Engineer: The target is a bacterial ABM domain-containing protein. The site spans helices, a strand and nearby loops, and the binder is a nanobody.

Target: MSNEDLVFYVKLHVKPERVDEWREAVTEIIEKMSREDSFVSCQLHRDAQDPNLFTLYERWREPSVEVFLQRQAKPYREAYEARLPELLQRPREPAVLVPLGEWHRRD

Starting binder: QLQLVESGGGLVQAGGSLRLSCTASGSVYEMGWFRQGPGKEREFVAVIEIFFRTIYYVDSVKGRFTISRDNAKNTLYLQMNSLKSEDTAVYYCAARGLGLYSNEEYWGKGTRVTVSS

The two are predicted to dock like this:
Amino acid sequence: MSNEDLVFYVKLHVKPERVDEWREAVTEIIEKMSREDSFVSCQLHRDAQDPNLFTLYERWREPSVEVFLQRQAKPYREAYEARLPELLQRPREPAVLVPLGEWHRRD
Amino acid sequence: QLQLVESGGGLVQAGGSLRLSCTASGSVYEMGWFRQGPGKEREFVAVIEIFFRTIYYVDSVKGRFTISRDNAKNTLYLQMNSLKSEDTAVYYCAARGLGLYSNEEYWGKGTRVTVSS
């Protein structure tokens, strides 16, 4: 079951003067994404040393990248996607990961 | 093995236009144009991202260059208008996979664009 999830690891290099704006925009879009039936989780992190480098670790119950892109091409993404080129220093750097296991604290 | 073949380069006077094409031998997720001018580092010019086909341009070409893609033909285009001498470069088509350390994994041989004043 978990090894069938689609997992994205996405690096974002945000323009220094646009970080607060991007943080607000990305938070808003993640909250909307979280209401989708196939959404599993999204973790947002900042690089510990580079204040402008951020990562998203996204997990979706979707069978492939192609199906994800088709099903998740939702109108609520349009404004965010249109703003990204002005907020980022360069294009997003996505990777697709194969889930192999997940461990959480046990009692 | 994936191959990328560029065409459309040439000599053009400042203010002129050129259209570059790049045909991929197979299906790819992301494609983009990069360039390297004389004595300069290679720089990105325009990219169509996998995520919802978001388009990025380097600032120096915004409003003058247009990237587009015909998925049925596996062909990427770059329409270059209002060309300037600083646009003189070898233009490379690139495609990337979706691995952690994959960035522009596949490169064409390049097509030369020379803009004369």
């Amino acid at each position: 079951m978990s090894n069938e999830d689609l997992v994205f690891y996405v690096k974002l290099h945000v323009k220094p003067e646009r970080v607060d704006e991007w943080r607000e925009a990305v938070t808003e879009i993640i909250e909307k994404m979280s209401r989708e039936d196939s959404f599993v989780s999204c973790q947002l992190h900042r690089d510990a040393q580079d204040p402008n480098l951020f990562t998203l670790y996204e997990r979706w119950r979707e069978p492939s990248v192609e199906v994800f892109l088709q099903r998740q091409a939702k109108p609520y993404r349009e404004a965010y996607e249109a703003r990204l080129p002005e907020l980022l220093q360069r294009p997003r750097e996505p990777a697709v990961l194969v889930p192999l296991g997940e461990w959480h604290r046990r009692d | 093995q994936l191959q990328l073949v560029e065409s459309g380069g040439g000599l053009v006077q400042a203010g002129g236009s050129l259209r570059l094409s790049c045909t991929a031998s197979g299906s790819v997720y992301e494609m983009g144009w990069f360039r390297q001018g004389p004595g300069k580092e290679r720089e990105f010019v325009a990219v169509i991202e996998i995520f919802f086909r978001t388009i990025y341009y380097v600032d120096s070409v915004k409003g003058r260059f247009t990237i587009s893609r015909d998925n049925a033909k596996n062909t990427l285009y770059l329409q270059m208008n209002s060309l300037k001498s600083e646009d003189t470069a070898v233009y490379y088509c690139a495609a990337r996979g979706l691995g952690l350390y994959s960035n522009e994994e596949y490169w064409g041989k390049g097509t030369r664009v020379t803009v004369s004043s």

Analyst: Every structure and outcome here is computed, not measured. Numbering runs sequentially along each chain. Each mutant is compared with the reference, the best design so far.

Engineer: Binder I55 only grazes target P85, and binder G99 grazes target P94 and A95. Would I55->A with G99->A be a gain or a loss for binding?

Analyst: A predicted loss. A55 still grazes P85, A99 has no stable contact, and binder F52 leaves target L69 and Q72. Neither mutation can be blamed alone.

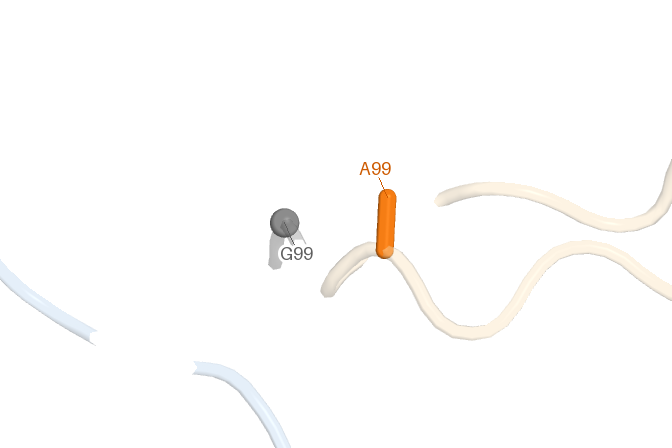
G99->A, with the old side chain gray and the new orange; target residues, blue elsewhere, are too distant to draw. The close-ups each come from a single predicted structure, whose polar contacts are dashed; the description keeps to bonds found in a majority of the models.

Engineer: Does G99->S alone, beside target P94 and A95, raise, lower or preserve binding?

Analyst: It is predicted to preserve it. Serine brushes the same pair, so its hydroxyl probably adds little. The reference keeps glycine.

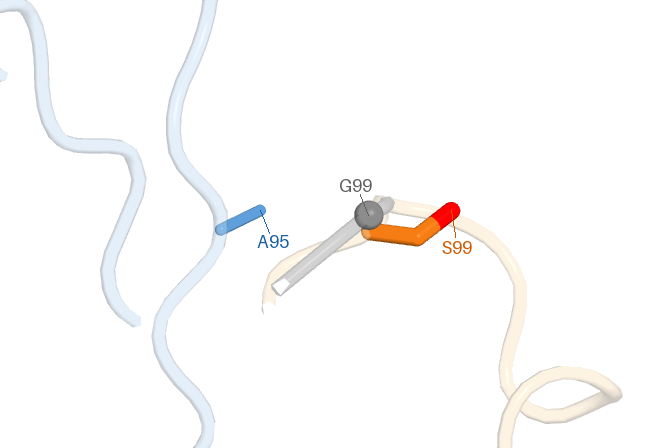
G99->S beside target A95.

Engineer: Binder F51 rests on target F8, V10, R92 and P94, and F52 on target F68, L69, Q72, A73, R77 and E81. Binder R96 hydrogen-bonds to P94's backbone. Are F51->R, F52->M and R96->W expected to increase affinity?

Analyst: No; a large decrease is expected. No reliable binding arrangement emerges. Removing two rings from largely nonpolar surroundings may contribute.

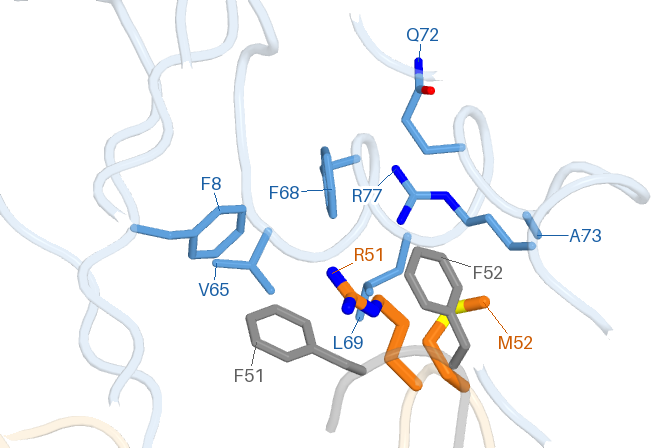
F51->R and F52->M, overlaid on the reference pose, near target F8, F68 and L69.

Engineer: Would replacing those same rings through F51->L and F52->M help or hurt?

Analyst: Hurt, by the prediction. L51 touches target F8, L69 and P94, while M52 keeps only F68, R77 and E81. Hydrophobicity alone apparently cannot replace the rings' broad surfaces.

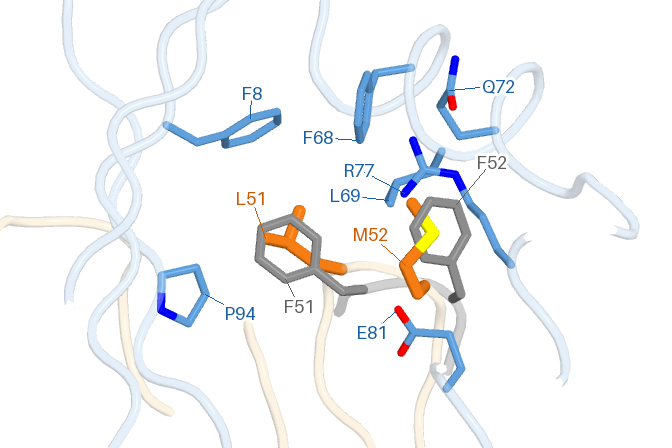
F51->L and F52->M among target F8, F68, R77 and P94.

Engineer: Binder T54 hydrogen-bonds to target E81 and touches P85. Is T54->L harmful or helpful?

Analyst: Very harmful in the model. Leucine touches E81 without the hydrogen bond, the binder shifts, and its E49 loses a bond to target R92's backbone. A small polar side chain probably suits this spot beside a carboxylate.

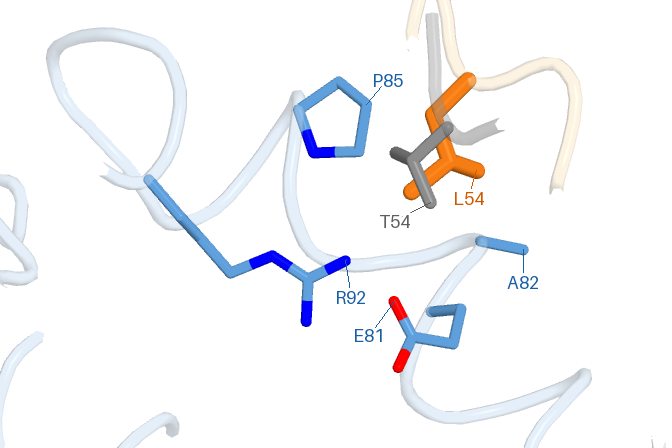
T54->L near target E81 and P85.

Engineer: Binder V47 sits on target P91, F51 on the patch around target F8, and T54 against target E81. Would V47->I, F51->Y and T54->N be a gain or a loss?

Analyst: A large predicted loss. The pose moves and Y51 meets target L69. I47 keeps P91 and N54 still bonds to E81, so that bond alone seems insufficient.

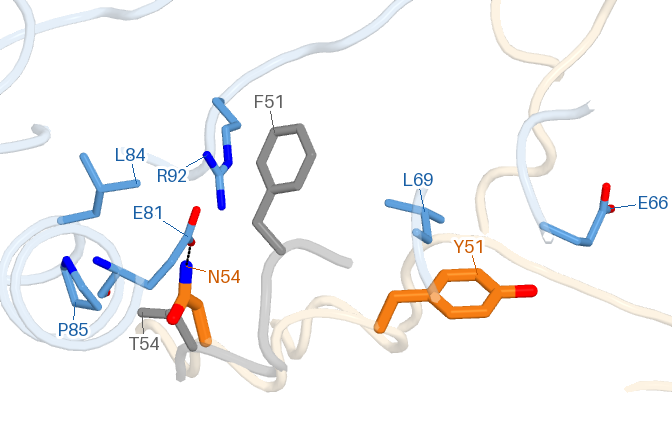
F51->Y and T54->N near target L69, E81 and P85, with the old binder overlaid on the new pose.

Engineer: Binder T54 bonds to target E81, while G99 skims target P94 and A95. What do T54->R and G99->I do to binding?

Analyst: They lower predicted binding sharply, leaving no dependable pose. Both add bulk, so crowding is plausible.

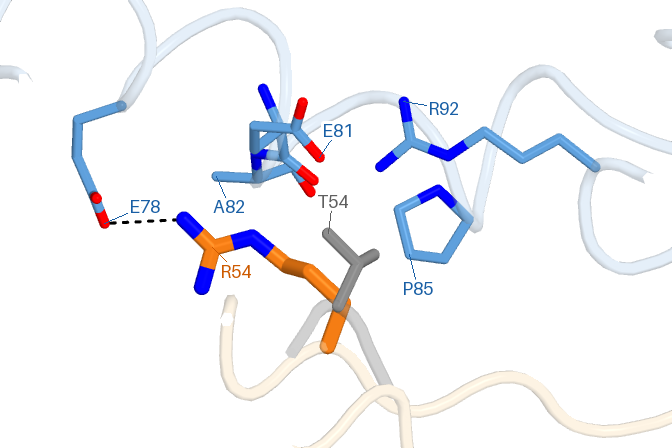
T54->R near target E81, P85 and R92.

Engineer: Binder Y29 touches target V65, R96 bonds to target P94, and L100 lies against target Y9, A95 and L97. Should Y29->F, R96->Y and L100->R increase affinity?

Analyst: Yes, an increase is expected, and this becomes the reference. F29 and Y96 have no lasting contacts, while R100 touches P94. The binder repositions, taking its F51 from target F8 toward Q72 and A73. That rearrangement may explain the gain, but no mutation earns individual credit.

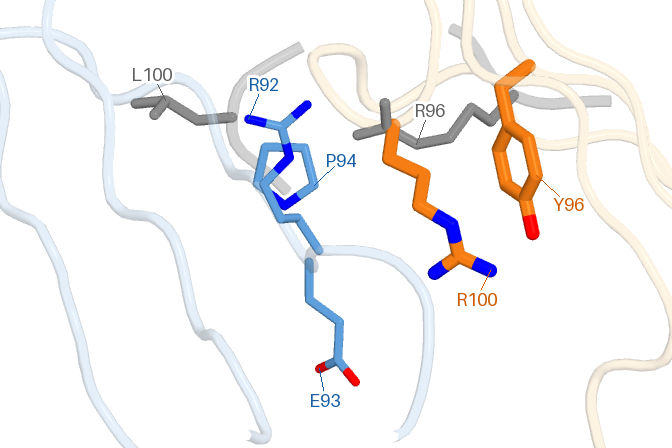
R96->Y and L100->R near target R92, E93 and P94, with the old binder overlaid on the new pose.

Engineer: Binder F51 now touches target L69, Q72, A73, R77 and E81, and G99 has no stable partner. Would F51->Y with G99->S help or hurt?

Analyst: Help, in the prediction, and both carry forward. The pose shifts again: Y51 meets target L69 and Q70, S99 grazes target V65 and V96, and binder F52 gains L69 and Q72. Tyrosine may suit this partly polar surface. Neither mutation accompanied a gain earlier, so context probably matters.

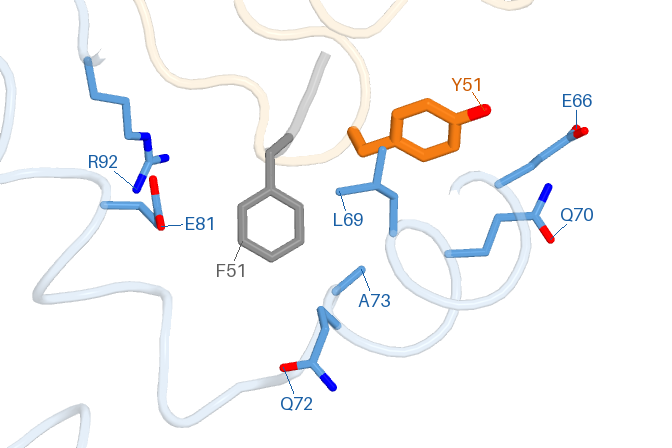
F51->Y near target L69, Q70 and Q72.

Engineer: Binder F29 touches target L69 and P94, and E49 forms a salt bridge with target R92. Binder N103 touches target A95 and bonds to V96's backbone. Are F29->W, E49->Q and N103->Y harmful or helpful?

Analyst: Predicted to be very harmful. W29 adds target V65, but Q49 only hydrogen-bonds to R92, and Y103 moves onto P94. Losing the charge pair and backbone bond may outweigh the added packing.

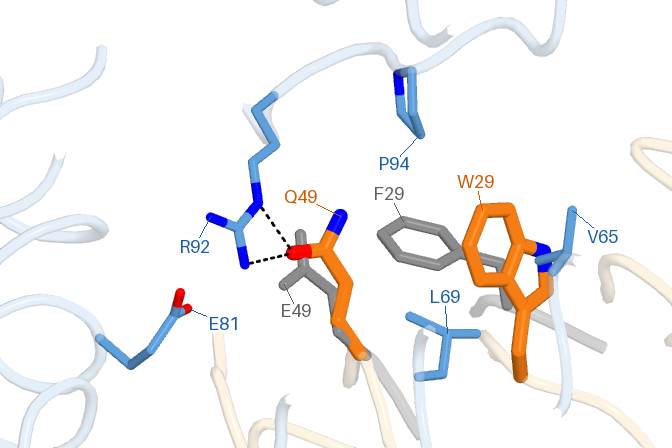
F29->W and E49->Q near target V65, L69, R92 and P94.

Engineer: Binder Y51 rests on target L69 and Q70, L98 on target P94 and V96, and N103 on target A95 and V96. Would Y51->W, L98->N and N103->H be a gain or a loss?

Analyst: A large computed loss. W51 reaches target F8, V65, F68, L69 and P94, but N98 disengages and H103 only skims P94. The larger ring apparently cannot compensate for releasing the strand.

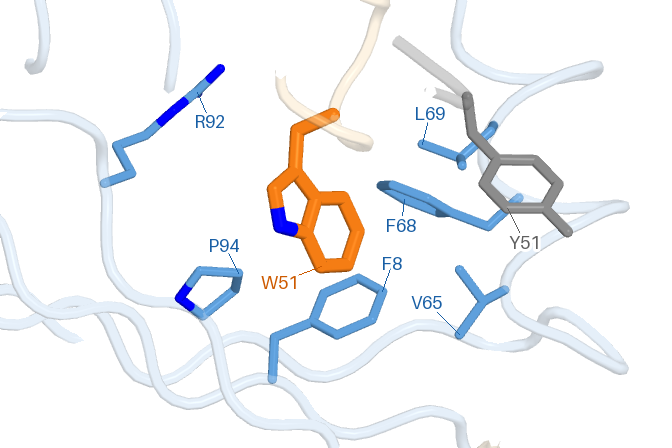
Y51->W near target F8, F68 and P94, with the old binder overlaid on the new pose.

Engineer: Binder V47 touches target P91, F52 touches target L69, Q72 and E81, and T54 bonds to E81. Do V47->L, F52->I and T54->R raise, lower or preserve binding?

Analyst: They lower predicted binding greatly, and the binder's placement becomes uncertain. Both mutants carrying R54 behave this way, which suggests crowding without isolating it.

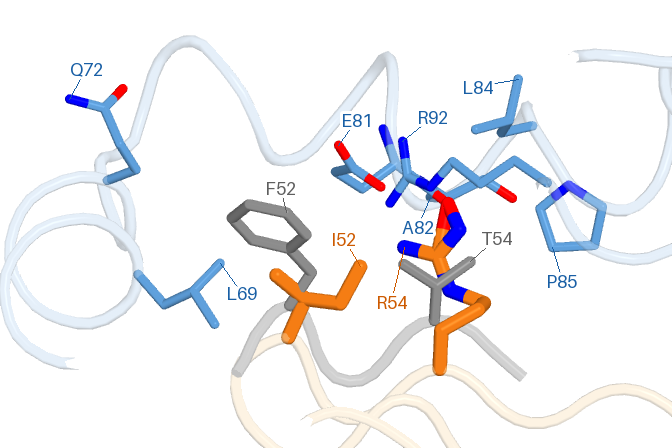
F52->I and T54->R near target L69, E81 and P85.

Engineer: Binder E105 has no consistent target contact. Is E105->R expected to increase affinity?

Analyst: Yes, an increase is expected, and R105 joins the reference. It merely brushes target P91, so direct contact explains little. Binder F52 gains target A73 and R77, and binder L98 moves from the strand to target V65, suggesting that the charge reversal acts indirectly.

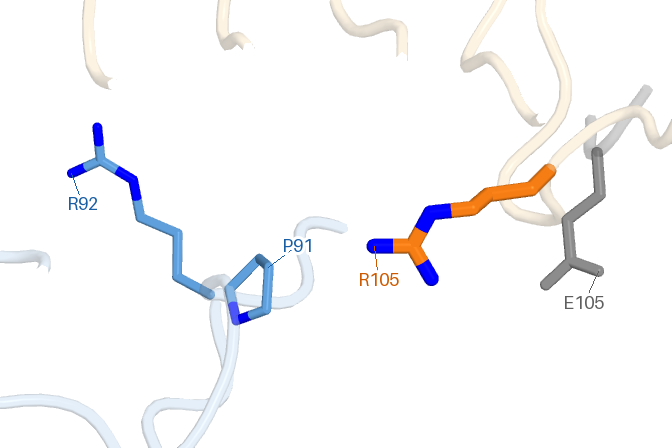
E105->R near target P91 and R92.

Engineer: Binder F52 now spans target L69, Q72, A73, R77 and E81. Binder Y56 covers target P85 and P91, and Y101 bonds to target V96's backbone. Would F52->P, Y56->F and Y101->F help or hurt?

Analyst: Hurt badly, as modelled. F56 adds target L84 and L88, but P52 keeps only E81 and F101 loses its hold. Reduced helix coverage and the missing bond are likely contributors.

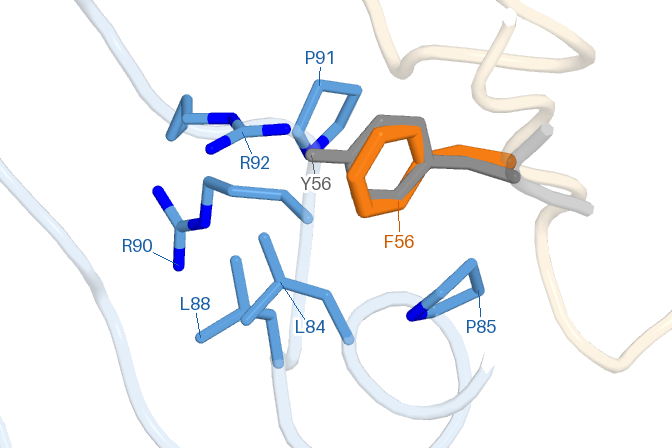
Y56->F among target L84, P85, L88 and P91.

Engineer: With binder F52 on that helical surface and Y56 on the two target prolines, are F52->Y and Y56->R harmful or helpful?

Analyst: Very harmful in the prediction, with no trustworthy pose to inspect. Both add polarity where rings were packing, which may be costly to bury.

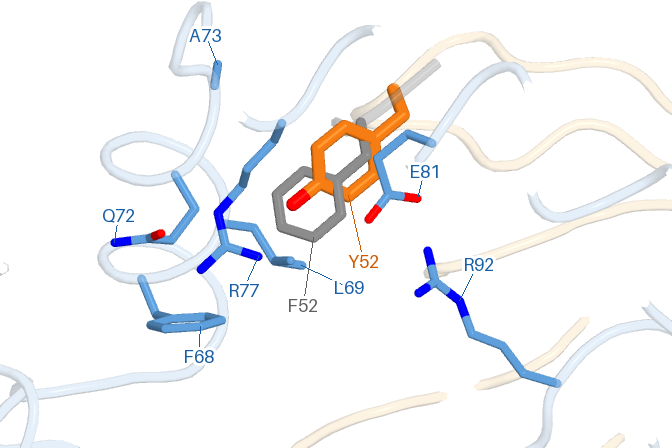
F52->Y near target L69, Q72, A73 and R77.

Engineer: Binder F29 touches target L69 and P94, E49 pairs with target R92, and Y51 touches target L69 and Q70. Would F29->G, E49->R and Y51->W be a gain or a loss?

Analyst: A large predicted loss, without a convincing complex. Arginine could repel R92, and glycine removes a packing surface, but their effects cannot be separated from tryptophan's.

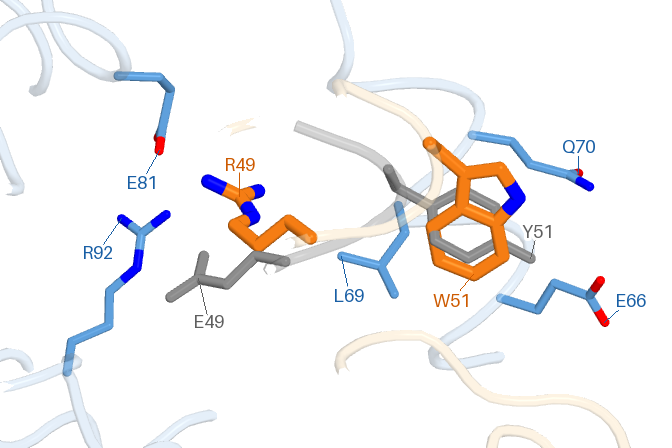
E49->R and Y51->W, overlaid on the reference pose, near target L69, Q70 and R92.

Engineer: Binder V47 touches target P91, while T54 and N103 bond to target E81 and V96 respectively. What do V47->L, T54->A and N103->W do to binding?

Analyst: They lower computed binding steeply. L47 keeps P91, A54 keeps only target P85, and W103 spreads over target F8, V65, P94 and V96. Extra nonpolar contact seems a poor exchange for those hydrogen bonds.

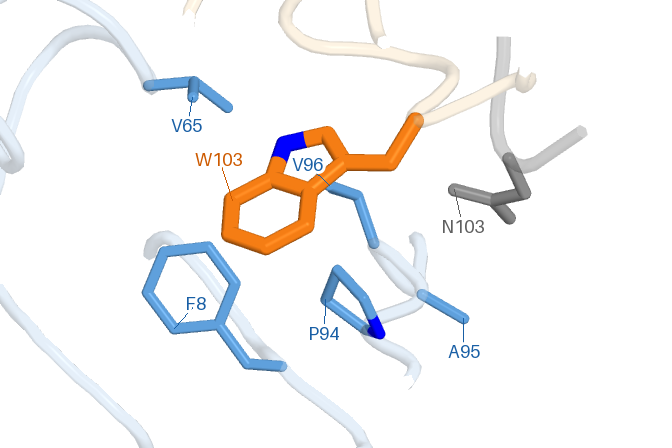
N103->W near target F8, V65, P94 and V96.

Engineer: Binder V47 and Y56 share target P91, and Y56 also covers target P85. Should V47->I with Y56->V increase affinity?

Analyst: No; a large decrease is expected. The proline contacts persist, but binder F52 loses target A73 and R77, and binder D59 loses its salt bridge to target K15. These side chains' shapes may help seat the wider interface.

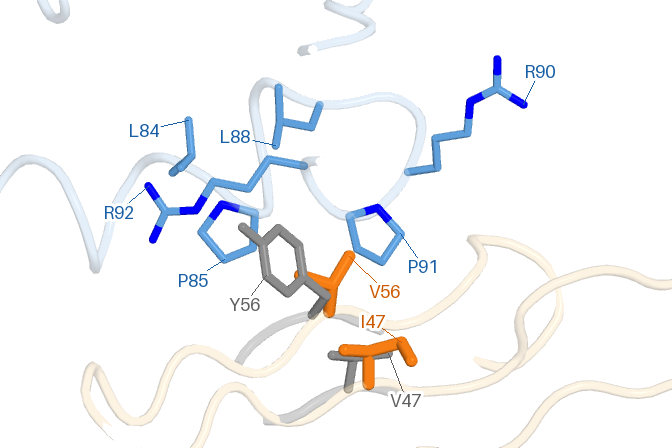
V47->I and Y56->V near target P85 and P91.

Engineer: Binder E49 pairs with target R92, F52 reaches from target L69 to E81, and T54 bonds to E81. Would E49->D, F52->Y and T54->Q help or hurt?

Analyst: Hurt, according to the model. D49 retains the salt bridge, but Y52 keeps only target R77 and E81, and Q54 touches target E81 and A82 without the bond. Either lost interaction could contribute.

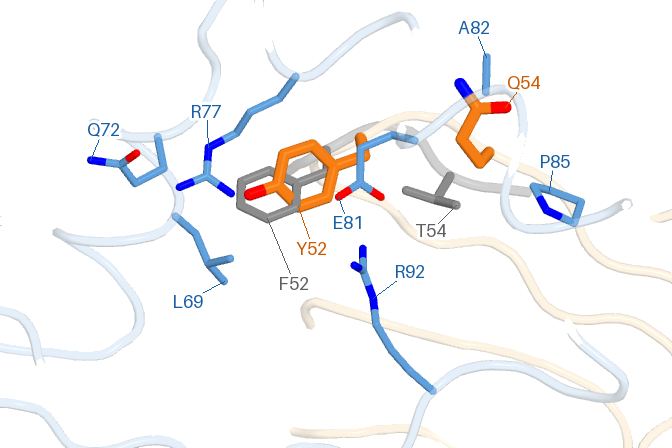
F52->Y and T54->Q near target R77, E81 and A82.

Engineer: Which design is best overall?

Analyst: The one carrying Y29->F, F51->Y, R96->Y, G99->S, L100->R and E105->R. It is predicted to bind far better than the start, with a confidently modelled interface.

Final binder: QLQLVESGGGLVQAGGSLRLSCTASGSVFEMGWFRQGPGKEREFVAVIEIYFRTIYYVDSVKGRFTISRDNAKNTLYLQMNSLKSEDTAVYYCAAYGLSRYSNERYWGKGTRVTVSS

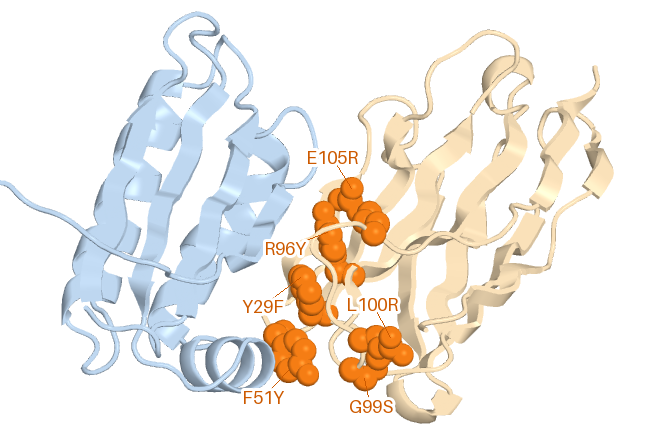
The final complex, target pale blue and binder pale orange, with changed side chains as orange spheres.

Engineer: What does this target want from a binder?

Analyst: The predictions favor aromatic packing: binder F52 across the target surface from L69 to E81, binder F29 and Y51 on target L69, and binder Y56 on target P85 and P91, supported by the binder's F44 and V47.

They also favor matched polar partners. Binder T54 bonds to target E81, acidic E49 pairs with target R92, and binder Y101 and N103 bond to target V96's backbone. Arginine is preferred over glutamate at binder position 105, despite little direct contact.

The clearest thing to avoid is leucine at 54. With less certainty, because those mutations came in groups, the predictions disfavor replacing F52 or Y56, removing the negative charge at 49, or trading N103's hydrogen bond for a larger ring.